The target is the ribonuclease P protein component from Prosthecochloris.

Target sequence: MDDGQPGCCLQKRDILRGRTAVSRLFAEGRSVRSGRVRLVFLERDASVADAGSSPVRAMFVVSKRNVASAVTRNRLKRLMREAYRLERTEVREYSLPGKAGLLDLAFIYAGKKPANISLHMVRRDIRSLLEDLSGRIGAG

Starting binder sequence: DEVEEIFRNLPPSTLARILIEMFSDDDDDDEEDEDLVDFLREAAANGSRAGLYRFFQLFFDDEDDKRAFLRFAAAQ

In silico complex, binder last:
Amino acid sequence: MDDGQPGCCLQKRDILRGRTAVSRLFAEGRSVRSGRVRLVFLERDASVADAGSSPVRAMFVVSKRNVASAVTRNRLKRLMREAYRLERTEVREYSLPGKAGLLDLAFIYAGKKPANISLHMVRRDIRSLLEDLSGRIGAG
Amino acid sequence: DEVEEIFRNLPPSTLARILIEMFSDDDDDDEEDEDLVDFLREAAANGSRAGLYRFFQLFFDDEDDKRAFLRFAAAQ
């Protein structure tokens, strides 16, 4: 899925990976919640930009405490990735500040075990989080 | 705060082990979870109790749930 086309698919460079980056996000990031999903985010100055990384990177987290079944956790992670992919296009163009900064994100499922999980449910929560995020980083 | 007091009295290694169990799964080979586990191990090795507490709070919204989890952890 690495075709280089913007906005249609998540690529490896769009996924937040790496011990240092993840540690910094959870040690220093701010968080907001909408519905069943929590977003942890960290703005980084363009002066510390990593070569080859997308300016906005995201990771997706579902714990055993929230969802005991590994099959269900994996499905929920896939739904969150797809929801983010679909919703990021509408927000990314309007949400980034005028400065060339880096943004690291973690989407954490924080709800109870869902009886029926759907892409629509997850998209609503992630869209709301991205709108909230846009207001927070745009206000600065 | 009762939750914060219980958390403060647990060793960082115990806190990290219990938090890591939230993401450890022999049937799930998720690379992103590996980065989380590495973060938790590093925080424990550095004695970063504040970092572990902050991470714990991201997954719990209910004070009763926090208390129950920490009491379980303290009993281990």

All structures and effects described here are computed predictions; no binding was measured.

In round 1, swap in D38V/F39M and the binder is predicted to bind much like the starting design. Binder Val38 rests against target Arg19 as the aspartate did, while Met39 keeps the phenylalanine's contacts with target Ser23 and Phe26 and adds Val22. Neither the charge nor the ring seems essential. The starting design stays.

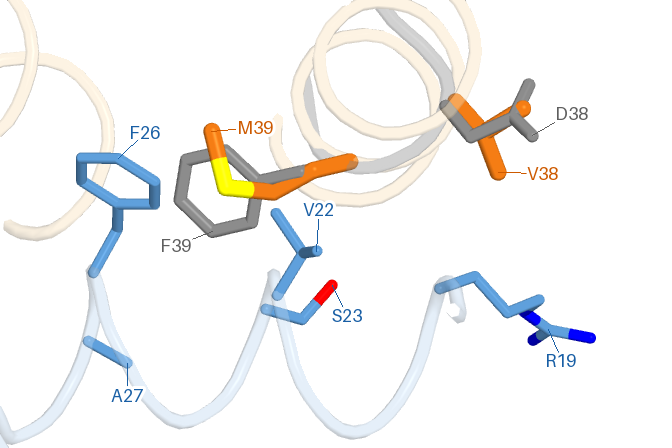
D38V/F39M near target Arg19, Val22, Ser23 and Phe26, with old side chains gray, new ones orange and target residues blue. Here and below, any dashes link polar atoms that lie close in one sampled model; only those that persist from model to model count as bonds in the text.

In round 2, introducing G51L/F59L increases predicted affinity. Binder Gly51 had no steady contact, whereas leucine reaches target Phe26 and Ala27. Binder Leu59 trades contacts with target Val61, Ser63 and Ile108 for a backbone hydrogen bond to Asn66. Covering more hydrophobic surface around Phe26 may explain the gain, though neither mutation is tested alone. Both carry forward.

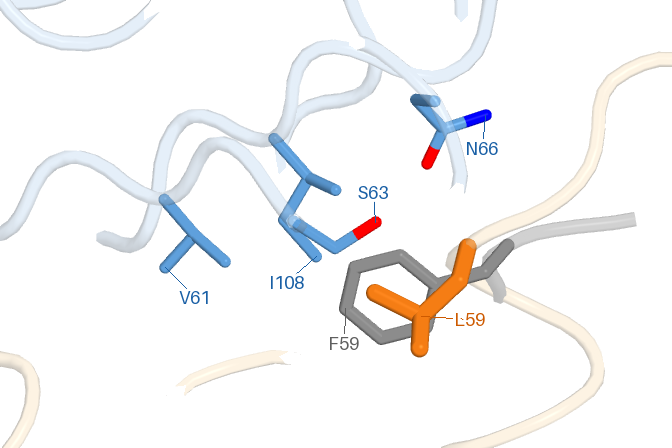
F59L beside target Val61, Ser63, Asn66 and Ile108.

Round 3's mutant, E42D/D65S, is classified as affinity-neutral in the prediction. The shorter binder Asp42 still forms a salt bridge with target Arg19, and binder Ser65 replaces a salt bridge to target Lys112 with a hydrogen bond. Both partners remain engaged, which may be why little changes. Neither mutation is kept.

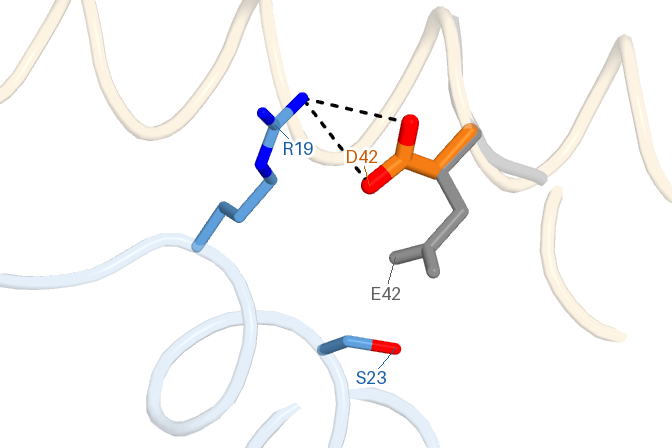
E42D beside target Arg19 and Ser23.

In round 4, swap in S24E/L36M/R54K/L58F and modelled binding ends up level with the best design so far. Binder Glu24 makes a backbone hydrogen bond to target Lys64, and binder Met36 retains target Phe26, Met59 and Val61. Binder Lys54 still hydrogen-bonds to the target backbone, while Phe58 adds target Ser31 to the leucine's contacts. These mostly conservative mutations appear tolerated but are not adopted.

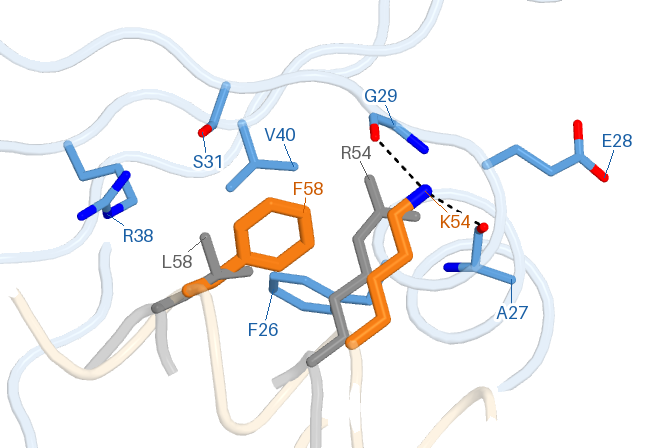
R54K/L58F near target Phe26, Ala27, Gly29, Ser31, Arg38 and Val40.

In round 5, introducing R54H/F55L sharply decreases predicted affinity. Binder Arg54 donated hydrogen bonds to the backbone of target Phe26 and Gly29; the shorter histidine only grazes Phe26. Binder Leu55 still touches that ring, but binder Leu36 loses target Met59 and Val61. Lost reach, lost aromatic bulk or both may loosen the hydrophobic patch. The pair is dropped.

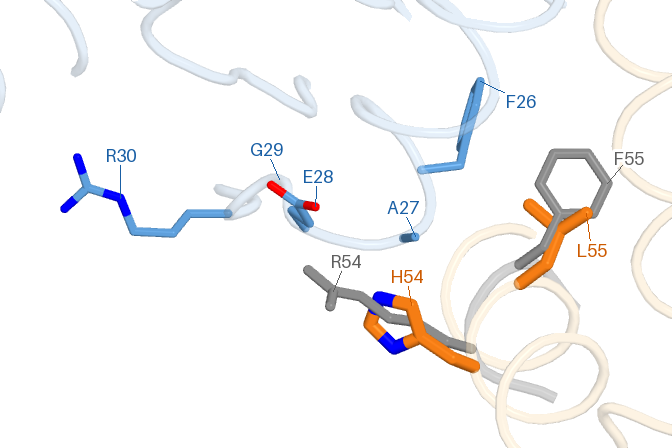
R54H/F55L beside the target stretch from Phe26 to Arg30.

Round 6's mutant, D28L/E31Q, is predicted to be affinity-neutral. Binder residue 28 hardly reaches target Asn74 in either form. Binder Gln31 keeps its packing and backbone hydrogen bond with target Arg17, exchanging the salt bridge for a hydrogen bond, so that charge looks dispensable. The best design so far stands.

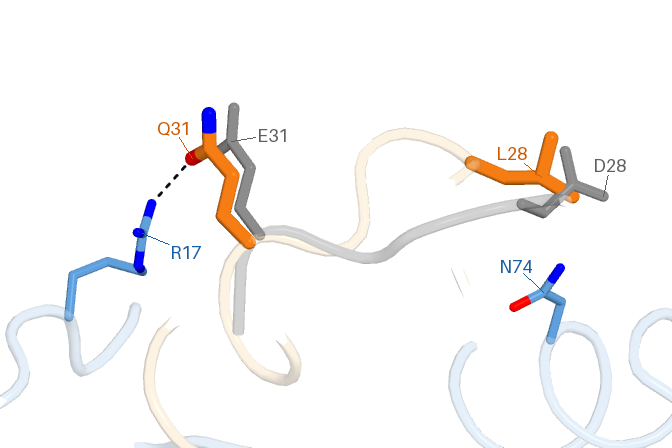
D28L/E31Q with target Arg17 and Asn74.

In round 7, swap in E32K/R54F/F55W/L58Y and the binder is predicted to be far weaker. It cannot be placed reliably on the target, so its new contacts are unknown. Binder Glu32 had paired with target Arg81, which lysine would likely repel. Phenylalanine cannot make binder Arg54's side-chain hydrogen bonds, and bulkier residues at 55 and 58 may crowd target Phe26. All are discarded.

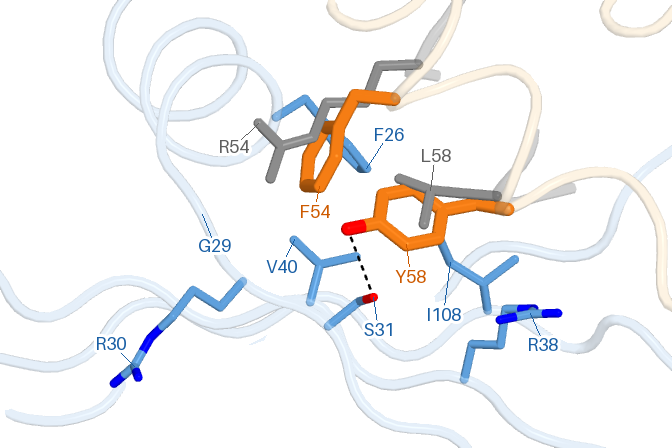
R54F/L58Y with target Phe26, Gly29, Arg38 and Val40.

In round 8, introducing F23L/D35L raises computed affinity. Binder Leu23 gives up target Val61, keeps Ser63 and gains a backbone-to-backbone hydrogen bond with Lys64, while binder Met22 gains one with target Arg65. Binder Leu35 lies against target Arg17 without the aspartate's salt bridge or its hydrogen bond to Gly18. A smaller residue 23 may let the backbones approach, although either mutation could be responsible. Both are kept.

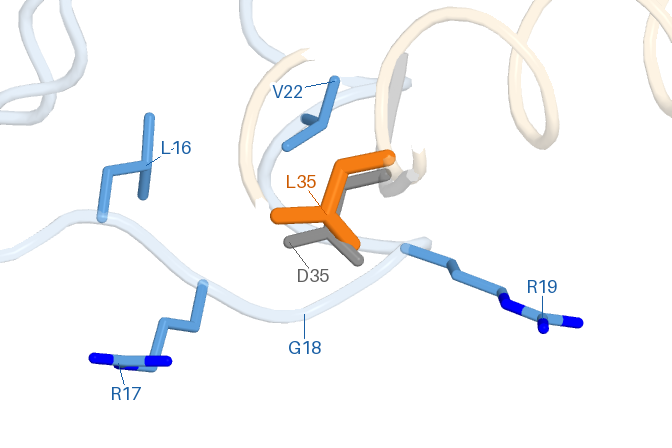
D35L beside target Arg17, Gly18, Arg19 and Val22.

Round 9's mutant, E21D/E32N/L59F/F60A, is classified as affinity-reducing in the prediction. Binder Asp21 still pairs with target Lys64, but neutral binder Asn32 loses the salt bridge to target Arg81. Binder Phe59 leaves target Phe26, which the leucine had come to touch, for Val61 and Ser63. Binder Ala60 loses the ring's contacts with target Ser63 and Arg65. Any of these losses could matter, and the set is dropped.

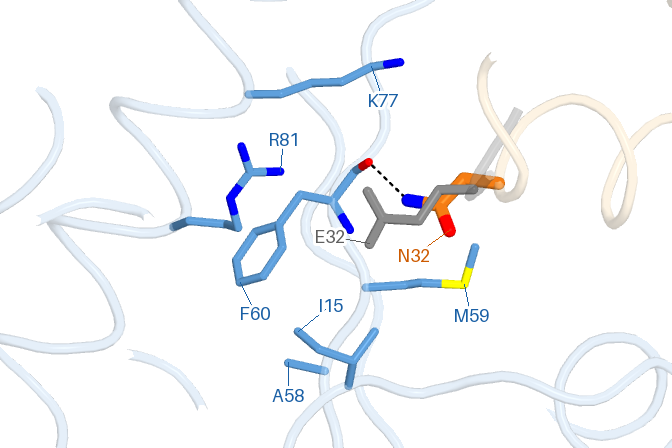
E32N near target Met59, Phe60, Lys77 and Arg81.

In round 10, swap in L58P/D65E and modelled binding ends up much weaker. Binder Pro58 touches target Val40 and Ile108 but loses Phe26 and the backbone hydrogen bond to Arg38. Lacking an amide hydrogen, proline may also distort its helix. Binder Glu65 fails to keep the salt bridge to target Arg65, and the backbone bonds gained in round 8 disappear. Neither mutation stays.

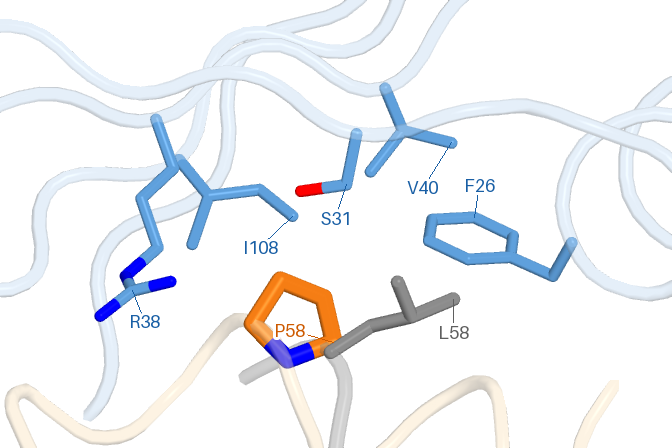
L58P among target Phe26, Arg38, Val40 and Ile108.

In round 11, introducing E42D/A68T leaves predicted affinity essentially unchanged. Binder Asp42 forms a salt bridge with target Arg19, which the glutamate only brushed, and binder Thr68 adds a hydrogen bond to the alanine's contact with target Arg65. Competition from water may offset these polar gains. The round 8 design remains.

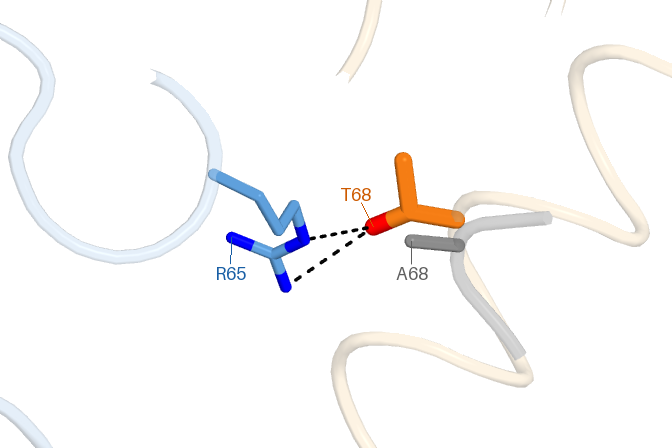
A68T beside target Arg65.

Round 12's mutant, D30N/F60M/D61T/A68P, is computed to be affinity-reducing. Binder Asn30 exchanges salt bridges with target Lys77 and Arg81 for a hydrogen bond to Lys77. Binder Thr61 loses those with target Arg33 and Arg38, touching Ala110 and Gly111 instead. Binder Met60 leaves target Ser63 and Arg65 for a backbone hydrogen bond to Arg38, while binder Pro68 still touches target Arg65 but may strain its helix. Poorer charge pairing plausibly contributes, and nothing carries forward.

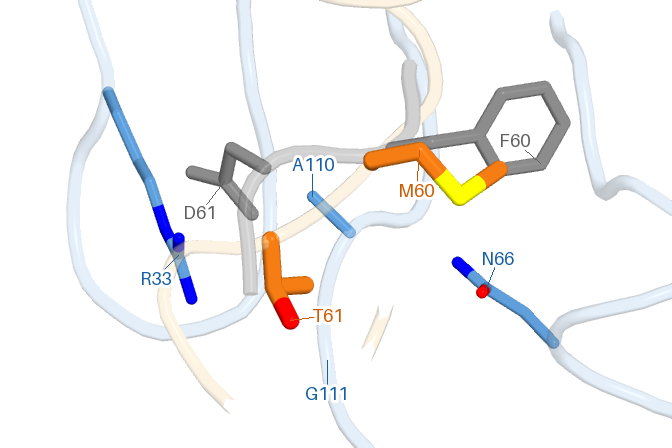
F60M/D61T near target Arg33, Asn66, Ala110 and Gly111, with the old binder overlaid on the new pose.

In round 13, swap in M22T/L23E/D62E/D65Q and the binder is expected to bind far more weakly. Binder residues 22 and 23 lose their backbone pairing with target Lys64 and Arg65, and binder Gln65 loses the aspartate's salt bridge to that arginine. Binder Glu62 gains a salt bridge with target Lys112, apparently too little compensation. The mutations are set aside.

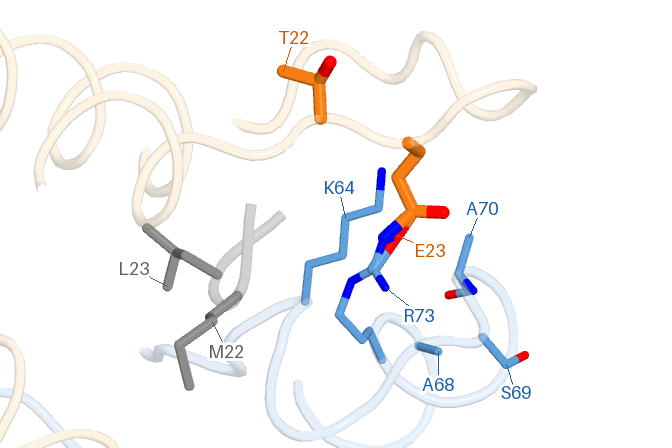
M22T/L23E near target Lys64, Ala68 and Arg73, with the old binder overlaid on the new pose.

In round 14, introducing M22L/D64E greatly decreases predicted affinity. Binder Leu22 still touches target Arg65 but loses its backbone bond there, and binder Leu23 loses its bond to target Lys64. Binder Glu64 has no steady contact, where aspartate made a backbone hydrogen bond to target Arg65. Even conservative changes seem able to upset this pairing, so both are dropped.

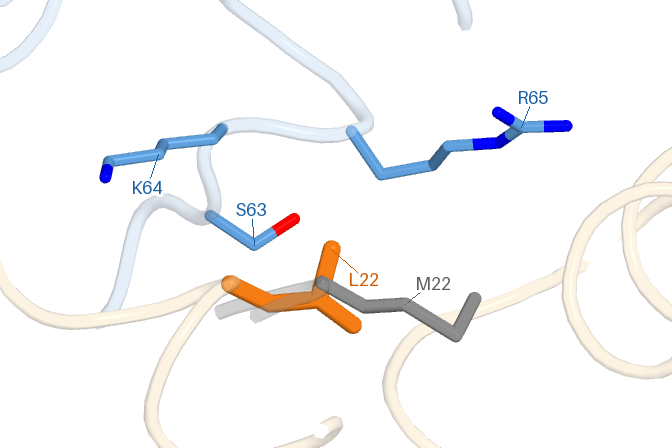
M22L beside target Ser63, Lys64 and Arg65.

Round 15's mutant, L35E/D65S, is predicted to be strongly affinity-reducing. Binder Glu35 keeps target Arg17 and adds a hydrogen bond to the Gly18 backbone, so its own contacts do not explain the drop. Binder Ser65 loses the salt bridge to target Arg65, and the backbone bonds from round 8 vanish again, perhaps the greater cost. The pair is not kept.

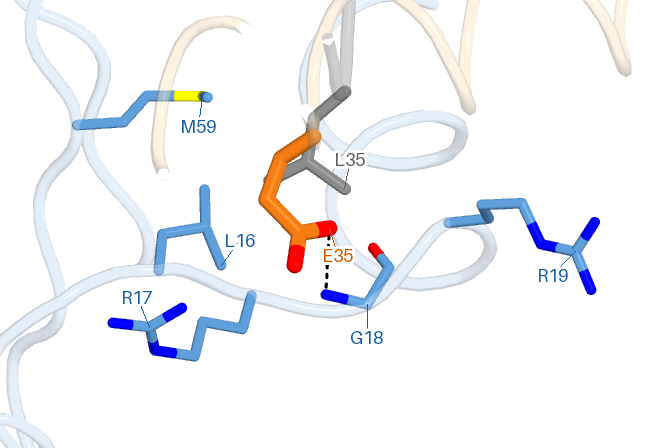
L35E near target Arg17, Gly18, Arg19 and Met59.

In round 16, swap in D25E/E32D/F39V/D65S and modelled binding ends up stronger. Binder Glu25 still touches target Lys64 but loses salt bridges to it and Arg73. Binder Asp32 preserves the bonds to target Arg81 and the Phe60 backbone. Binder Val39 trades target Phe26 for Arg19, which binder Leu35 now also reaches. Binder Ser65 again loses its salt bridge, yet the backbone pairing survives, suggesting that D65S alone does not explain round 15. The contacts single out no cause for the gain, and all four mutations are kept.

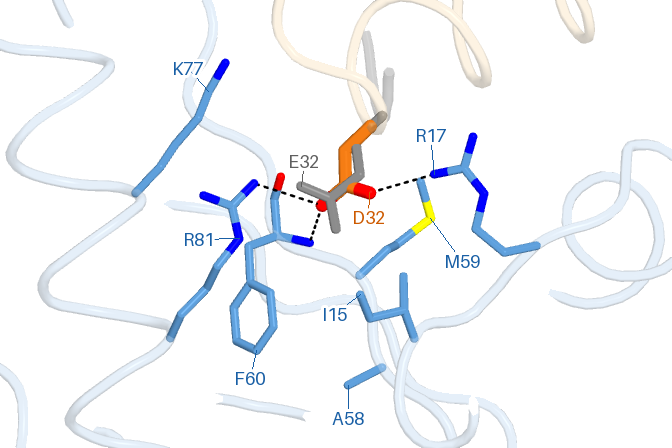
E32D near target Met59, Phe60, Lys77 and Arg81.

The best design overall carries F23L/D25E/E32D/D35L/F39V/G51L/F59L/D65S. It is predicted to bind far better than the start, with a confidently modelled interface.

Final sequence: DEVEEIFRNLPPSTLARILIEMLSEDDDDDEDDELLVDVLREAAANGSRALLYRFFQLLFDDEDSKRAFLRFAAAQ

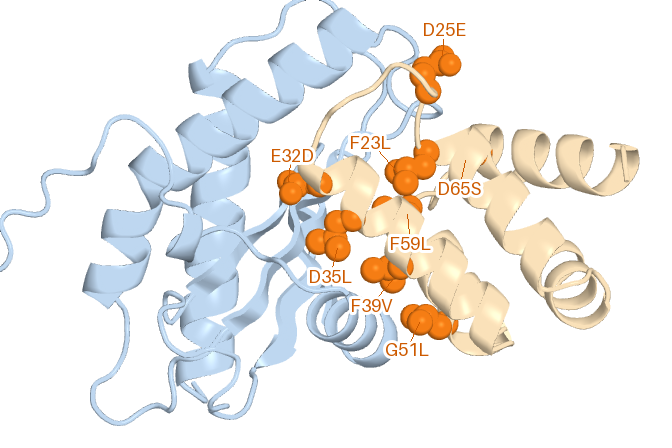
The final complex, with the target pale blue, the binder pale orange and side chains that differ from the start as orange spheres.

The predictions favor a binder that covers the target's hydrophobic patch and places acids against the surrounding basic residues, although grouped mutations leave individual roles inferred. Binder Leu36, Leu51, Phe55, Leu58 and Leu59 gather around target Phe26, supported by a long hydrogen-bond donor, arginine or lysine, at binder position 54. Acids at binder positions 30, 32 and 33 meet target Lys77 and Arg81, and another at 61 meets target Arg38. Binder positions 35 and 39 accommodate aliphatic side chains against target Arg19 and Val22.

The predictions also favor binder Met22 and Leu23, whose backbones pair with target Lys64 and Arg65; once established, that pairing frays in every large loss of predicted affinity. They argue against disturbing it, neutralizing or reversing the acids at binder positions 30, 32 and 61, putting a ring at 54, removing the ring at 60, or placing proline in the contacting helices. An extra salt bridge at the edge is not expected to repay those losses.